# Designing a minibinder against a Cellulomonas M15 metallopeptidase

A tryptophan, with its broad aromatic ring, sits on a helix at one side of the binding site on this M15 family metallopeptidase from Cellulomonas. Nearby runs an extended strand, which the 63-residue starting minibinder pairs with a strand of its own while laying a helix alongside.

Target sequence, possibly one domain of the protein: MTDLVPIGGGHRLAPAPAAAYLRAHAAGCPGGITSSYRDPDEQRRLRALYLAGQYPAYVAPVEKSEHVLGNALDLPAEARAWMRKHPEHGFVFTDRTEDWHVAYRIVCDRCAGQPVPIPKHVEEDVTMIALARLKDMYHDGRVYVGDGVTRTHVTSERDLRDKQSMIRLGVLKAKTDQVHVVDSLGWLGKEV

Starting binder: DDDDKPFFLVIVTFRDKDTGISVTLTKVGSTKDPNNFGKTRRKFAQEQTNEAYLKLLKKLDAQ

Predicted complex (target, then binder):
Amino acid sequence: MTDLVPIGGGHRLAPAPAAAYLRAHAAGCPGGITSSYRDPDEQRRLRALYLAGQYPAYVAPVEKSEHVLGNALDLPAEARAWMRKHPEHGFVFTDRTEDWHVAYRIVCDRCAGQPVPIPKHVEEDVTMIALARLKDMYHDGRVYVGDGVTRTHVTSERDLRDKQSMIRLGVLKAKTDQVHVVDSLGWLGKEV
Amino acid sequence: DDDDKPFFLVIVTFRDKDTGISVTLTKVGSTKDPNNFGKTRRKFAQEQTNEAYLKLLKKLDAQ
């Protein structure tokens, strides 16, 4: 099952090209998409017509179709002109006979990892501290507080309540005052 | 065998105010380059932030 992210107008792409397109659009790529993800059954139907001489353009096998992989866009003139001027987003023109067709190549994306634009109705919270203990099977009797670099043992129930209160008061920055129950502690940091 | 590497924690939550639907990701990164720890941590956090936002979009689309 292809992992697809909506990119507007009823169109979808796989996660990496979706992030790249959303970034490109925010950077100025004109709107409008002619085609994006293509259902495998649709691709098989078109492939069968192509092989029977009843389709005027090449149709790739399902396992090789960039549209089925969620990796391709067909773009109108304004958008593809923009994409030609802005190859840094990783969309490349892969077929000289189809000047509307671009495919995403991660190795060509000079902007990979840059922020995807977040609309104002979506709230973001990034947290850097957590409380955790090991699952019951591995539980060493300790609760830890950590920031991903170091972790320390929370030495008593009173100490835990104090830390939870500091989180609730905003003195310690954490997503929750609840203790995470986890398989391992390495992610909290080295014990000090 | 990664005990000597600096580790860093990122927890990212996105909430769509219109629907109340949310996604939380908890991710751990590391680096062997202590001179660029802050830059590496910020880059990693941005990558996880992007991933979490795309997961929110998928979850909204599935509704």

Every structure here is computed, and each outcome is inferred from the modelled interface rather than measured. Each trial changes the best binder so far, called the parent sequence, and is compared with it.

## The binder's first strand and helix tip

Trial 1. In the model, do leucine in place of Phe14 and lysine in place of Asp18 tighten or loosen the complex?

Prediction: They tighten it, and both carry forward. On the binder's first strand, the smaller leucine keeps phenylalanine's contacts with target Val122 and Glu124 but leaves Ile118. The loop lysine rests against target His121, as aspartate did. The binder also shifts, trading backbone hydrogen bonds to target Gly148 and Val149 for one to His180. Neither change can be credited alone.

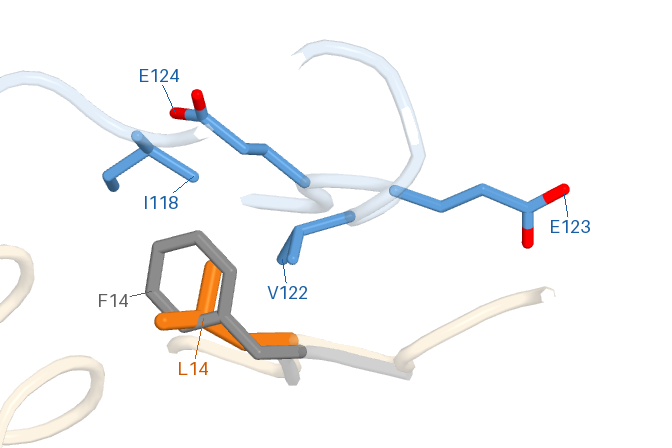
Leucine in place of Phe14 near target Ile118, Val122, Glu123 and Glu124, with the old binder overlaid on the new pose, the old side chain gray, the new one orange and target residues blue. Dashes in these pictures mark polar contacts in a single prediction; the text goes by what most predictions agree on, which may be fewer bonds.

Trial 2. Should we expect glutamine in place of Leu57 and asparagine in place of Asp61 to leave binding intact, or change it?

Prediction: Change it, much for the worse, so the parent sequence stays. Near the end of the binder's helix, Leu57 covers target Val5 and Pro6, while Asp61 forms a salt bridge with target Arg12. The variant cannot be placed with confidence, perhaps because it gives up both a nonpolar contact and a charge.

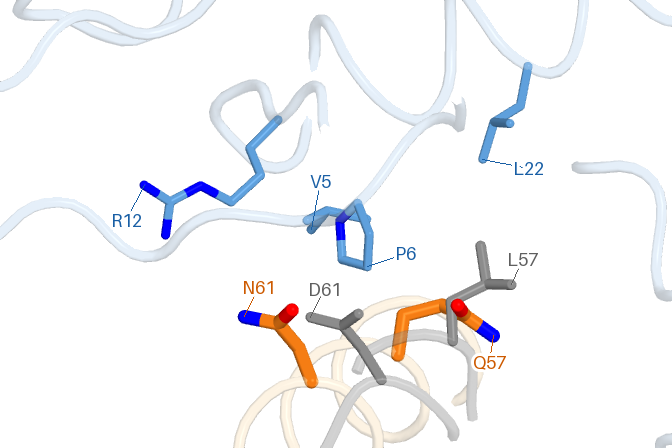
Glutamine in place of Leu57 and asparagine in place of Asp61, with target Val5, Pro6, Arg12 and Leu22.

Trial 3. Does isoleucine in place of binder Pro6 improve or worsen predicted binding?

Prediction: It improves it, and joins the parent sequence. At the start of the strand, proline touches target His180; isoleucine reaches Trp187 as well. Its branched, nonpolar side chain probably suits these rings. Binder Pro34 also gains contact with Trp187, and binder Leu9 with target Met166.

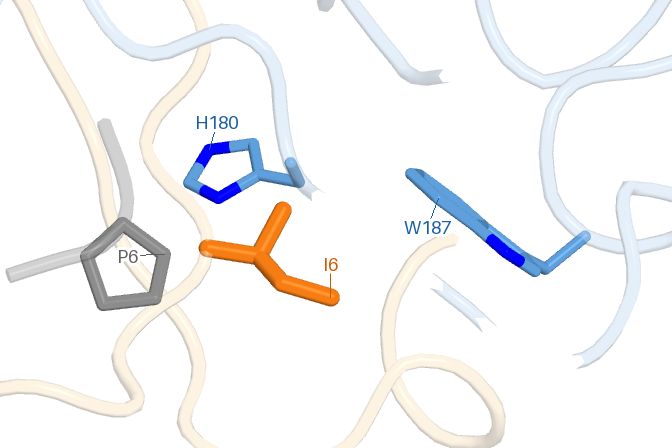
Isoleucine in place of Pro6, beside target His180 and Trp187.

## The helix and surrounding loops

Trial 4. Do alanine in place of Gln46 and isoleucine in place of Asp61 tighten or loosen the modelled complex?

Prediction: They loosen it greatly and are dropped. In the binder's helix, Gln46 lies against target Pro115, which the short alanine only grazes. Isoleucine still meets target Pro6 but cannot form the Arg12 salt bridge. Binder Asn50 also loses its hydrogen bond to target Gly113. Either change could be responsible.

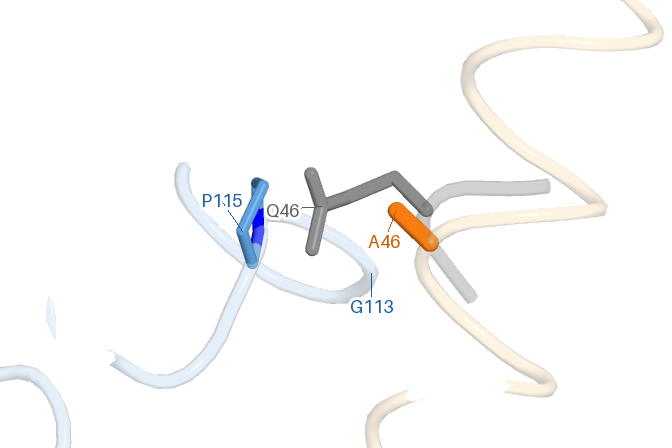
Alanine in place of Gln46, near target Gly113 and Pro115.

Trial 5. Is glutamate in place of binder Asp3 expected to preserve binding or alter it?

Prediction: Preserve it, and the parent sequence stays. The loop aspartate forms a salt bridge with target Lys175, whereas the longer glutamate hardly reaches that lysine. This peripheral charge pair seems to matter little.

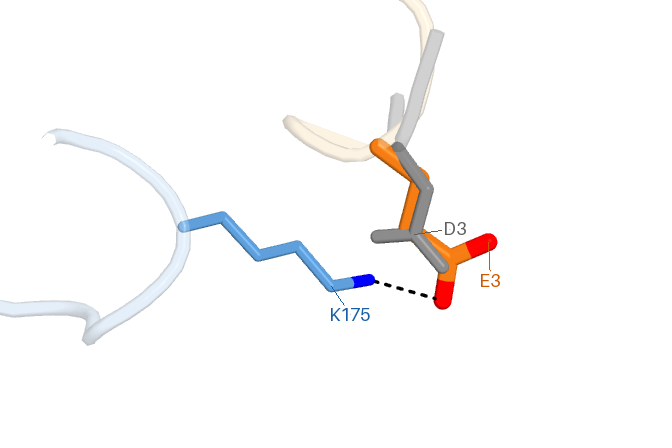
Glutamate in place of Asp3, with target Lys175.

Trial 6. Is predicted binding better or worse with isoleucine in place of Val28 and glycine in place of Leu54?

Prediction: Much worse, so neither is kept. Val28, on the binder's second strand, touches target Gly170 and Val171; isoleucine merely brushes Trp187. Leu54, in the helix, nestles against target Val5, Pro15 and Ala19. Glycine has no side chain to fill that space and may destabilize the helix. The binder shifts, pulling its Ile6 off target His180 and Trp187, though the two changes cannot be separated.

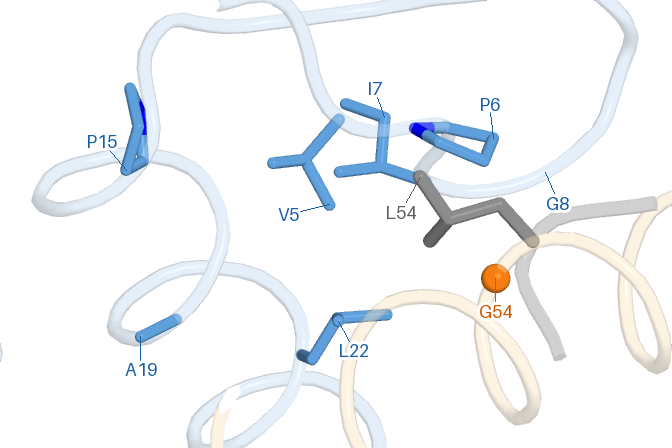
Glycine in place of Leu54, with target residues including Val5, Pro15 and Ala19.

Trial 7. In the model, do alanine in place of Lys17 and tyrosine in place of Phe37 make a tighter or looser complex?

Prediction: Looser, and the parent sequence stays. In the binder's loop, alanine keeps the backbone hydrogen bond to target His121 but loses lysine's packing against His121 and Glu123. In the helix, Phe37 touches target Ala130, Gly148 and Trp187, while tyrosine retains only Trp187. Its hydroxyl may fit poorly here, though the lost lysine could matter as much.

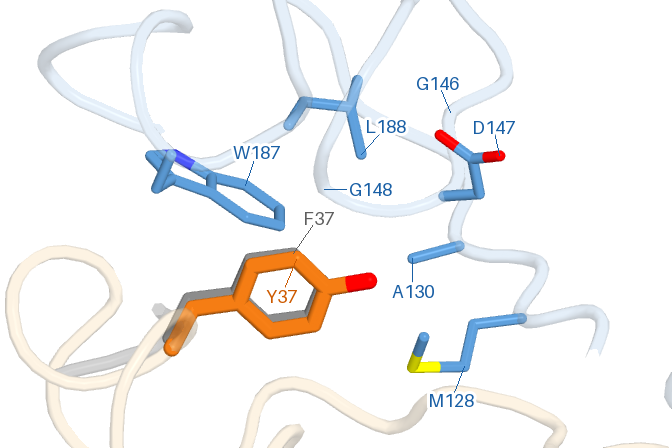
Tyrosine in place of Phe37, with target residues including Ala130, Gly148 and Trp187.

Trial 8. Should we expect binding to change with methionine in place of Pro34 and serine in place of Asn50?

Prediction: No, it stays about the same, and neither is adopted. The loop methionine keeps proline's contact with target Trp187 and adds Val182. In the helix, Asn50 hydrogen-bonds to the target backbone at Gly113, Gln114 and Val116, but the shorter serine holds only Val116. The effects may both be small, or may cancel.

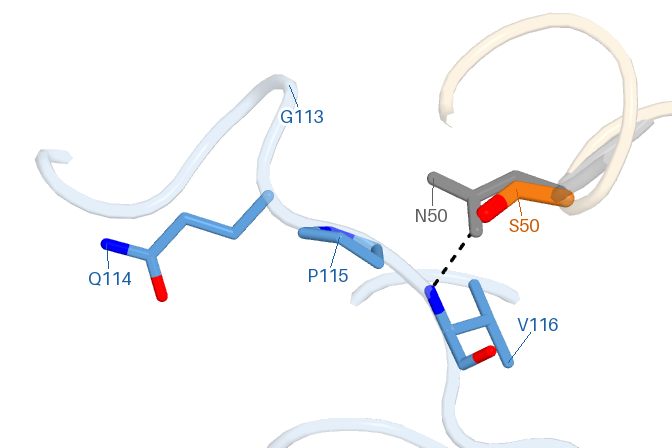
Serine in place of Asn50, beside target Gly113 through Val116.

Trial 9. Do leucine in place of Arg41 and alanine in place of Lys58 improve or worsen modelled binding?

Prediction: They improve it, and both enter the parent sequence. Both sit in the binder's helix. Leucine gives up arginine's hydrogen bond to the target Asp147 backbone but packs against that residue and Met128, a plausible partner for a nonpolar side chain. Alanine loses lysine's salt bridge with target Asp3. Meanwhile, binder Val28, Phe37 and Arg42 gain contacts with target Ile167, Leu188 and Met128, respectively. Better nonpolar packing may explain the pair's advantage.

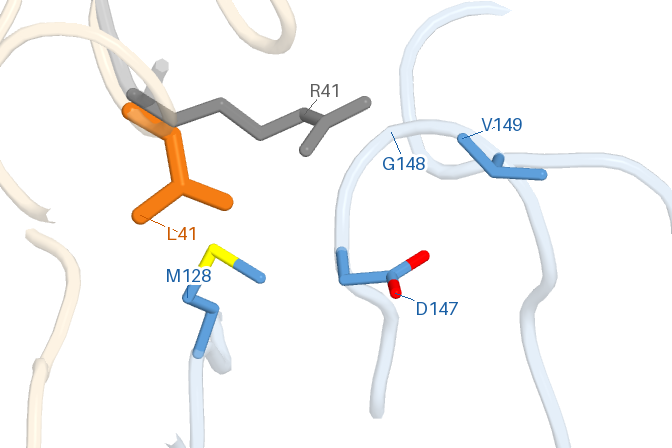
Leucine in place of Arg41, near target Met128, Asp147, Gly148 and Val149.

## The paired strands and the helix face

Trial 10. Do glutamine in place of Val10 and leucine in place of Asp16 tighten or loosen the computed complex?

Prediction: They loosen it sharply and are discarded. Both original strand residues make only glancing contact with the target. Glutamine now meets target Met128, while leucine stays marginal near His121 and Val122. These contacts explain little, but binder Arg15 loses its salt bridge with target Glu123, and binder Lys18 leaves His121. The strand and its adjoining turn may be disturbed.

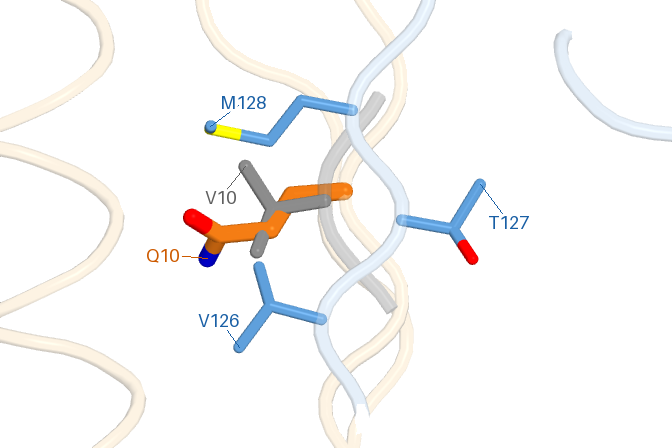
Glutamine in place of Val10, beside target Val126, Thr127 and Met128.

Trial 11. Are isoleucine in place of Leu9 and phenylalanine in place of Leu57 expected to leave binding intact?

Prediction: No, they weaken it greatly, and the parent sequence stays. On the strand, isoleucine keeps leucine's backbone hydrogen bond to target Ile129 and its packing against Ile129 and Ile167, but loses Met166. Phenylalanine leaves target Val5 and Pro6 for Ile7, Gly8 and Leu22, suggesting that its ring does not fit leucine's place.

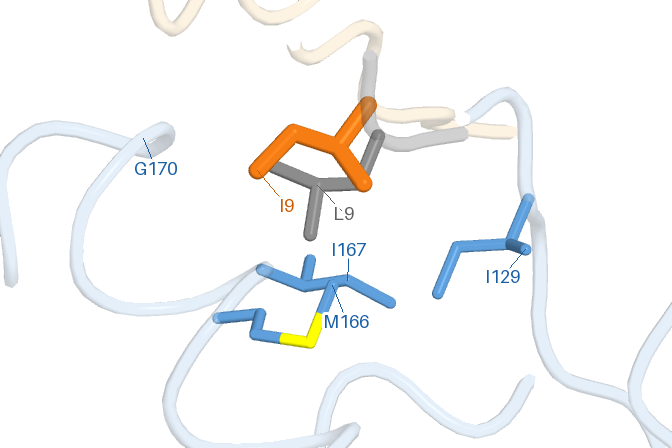
Isoleucine in place of Leu9, with target Ile129, Met166, Ile167 and Gly170.

Trial 12. Do asparagine in place of Leu57 and glutamate in place of Asp61 help or harm predicted binding?

Prediction: They harm it severely, and neither is kept. The polar asparagine finds no lasting partner where leucine covered target Val5 and Pro6. Glutamate still touches Pro6 but, despite its charge, misses the salt bridge with target Arg12.

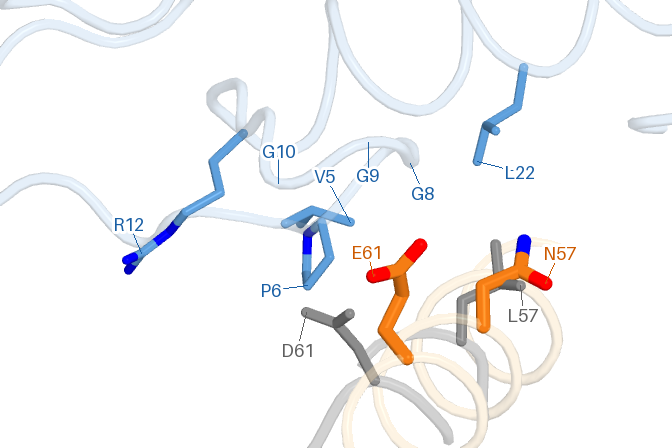
Asparagine in place of Leu57 and glutamate in place of Asp61, with target residues including Val5, Pro6 and Arg12.

Trial 13. Is the modelled complex tighter or looser with isoleucine in place of Leu41 and glutamate in place of Asp61?

Prediction: Neither, so the parent sequence stays. Isoleucine keeps target Met128 but loses Asp147, and glutamate again misses Arg12. That salt bridge therefore looks dispensable, which points to the loss of binder Leu57 as the likelier problem in trials 2 and 12.

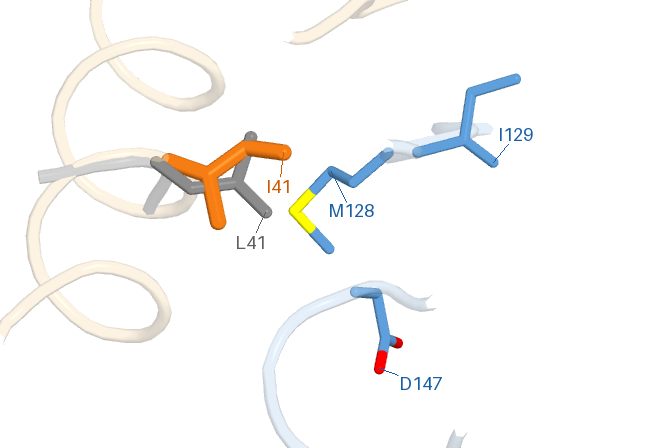
Isoleucine in place of Leu41, near target Met128, Ile129 and Asp147.

Trial 14. Should we expect proline in place of Lys5 and aspartate in place of Asn50 to preserve binding or change it?

Prediction: Preserve it, and neither is adopted. In the binder's opening loop, lysine and proline alike only skim target His180. Aspartate keeps asparagine's packing against target Pro115 and Val116 and its hydrogen bond to Val116, but loses those to Gly113 and Gln114. As with serine, the Val116 bond may suffice.

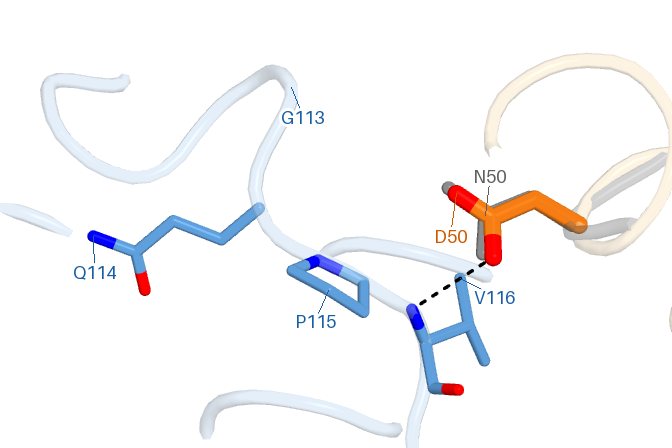
Aspartate in place of Asn50, beside target Gly113 through Val116.

Trial 15. Does threonine in place of Leu9 improve or worsen computed binding?

Prediction: Neither; it looks neutral and is not kept. The smaller threonine retains the backbone hydrogen bond to target Ile129 and contact with Ile167, but no longer packs against Ile129 or Met166. This tolerance suggests, without proving, that phenylalanine at binder position 57 caused the setback in trial 11.

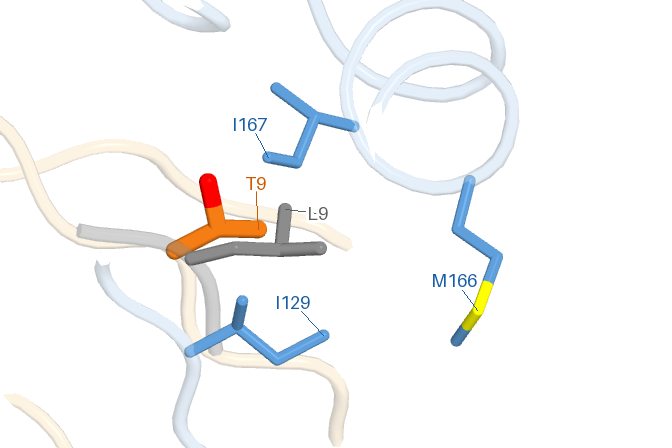
Threonine in place of Leu9, with target Ile129, Met166 and Ile167.

## What the target wants

The best design comes from trial 9 and carries Ile6, Leu14, Lys18, Leu41 and Ala58. Its interface is modelled with confidence, and it is predicted to bind far better than the starting binder.

Final binder: DDDDKIFFLVIVTLRDKKTGISVTLTKVGSTKDPNNFGKTLRKFAQEQTNEAYLKLLAKLDAQ

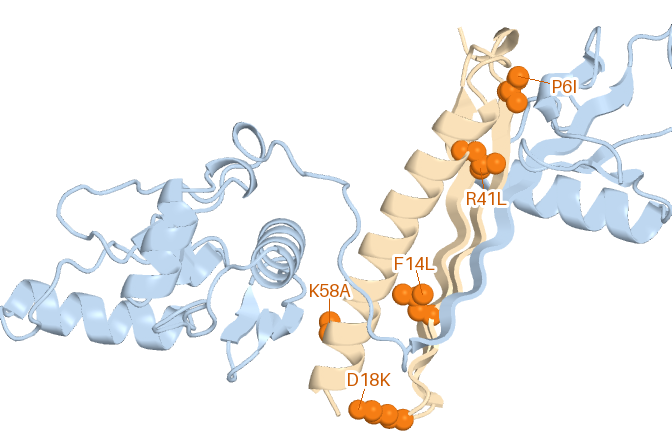
The final complex, with the target pale blue, the binder pale orange and side chains that differ from the start as orange spheres.

The predictions favor a binder whose residues 9, 11, 13, 15 and 17 pair by backbone hydrogen bonds with the target stretch from Ile129 back to His121. Around this pairing they favor nonpolar side chains: isoleucine at binder position 6 against target His180 and Trp187 and, on evidence from paired changes, leucine at 14 by Val122, phenylalanine at 37 by Trp187, leucine or isoleucine at 41 on Met128, and leucines at 54 and 57 over Val5.

Binder position 9 tolerates threonine, position 50 appears to accept small polar residues that bond to target Val116, and the salt bridges from binder positions 3, 58 and 61 seem optional. The predictions most consistently disfavor polar or aromatic replacements for binder Leu57. They also argue for caution with glycine at 54, tyrosine at 37, trimming Lys17 or Gln46, and altering Val10, Asp16 or Val28, although none of these was tried alone.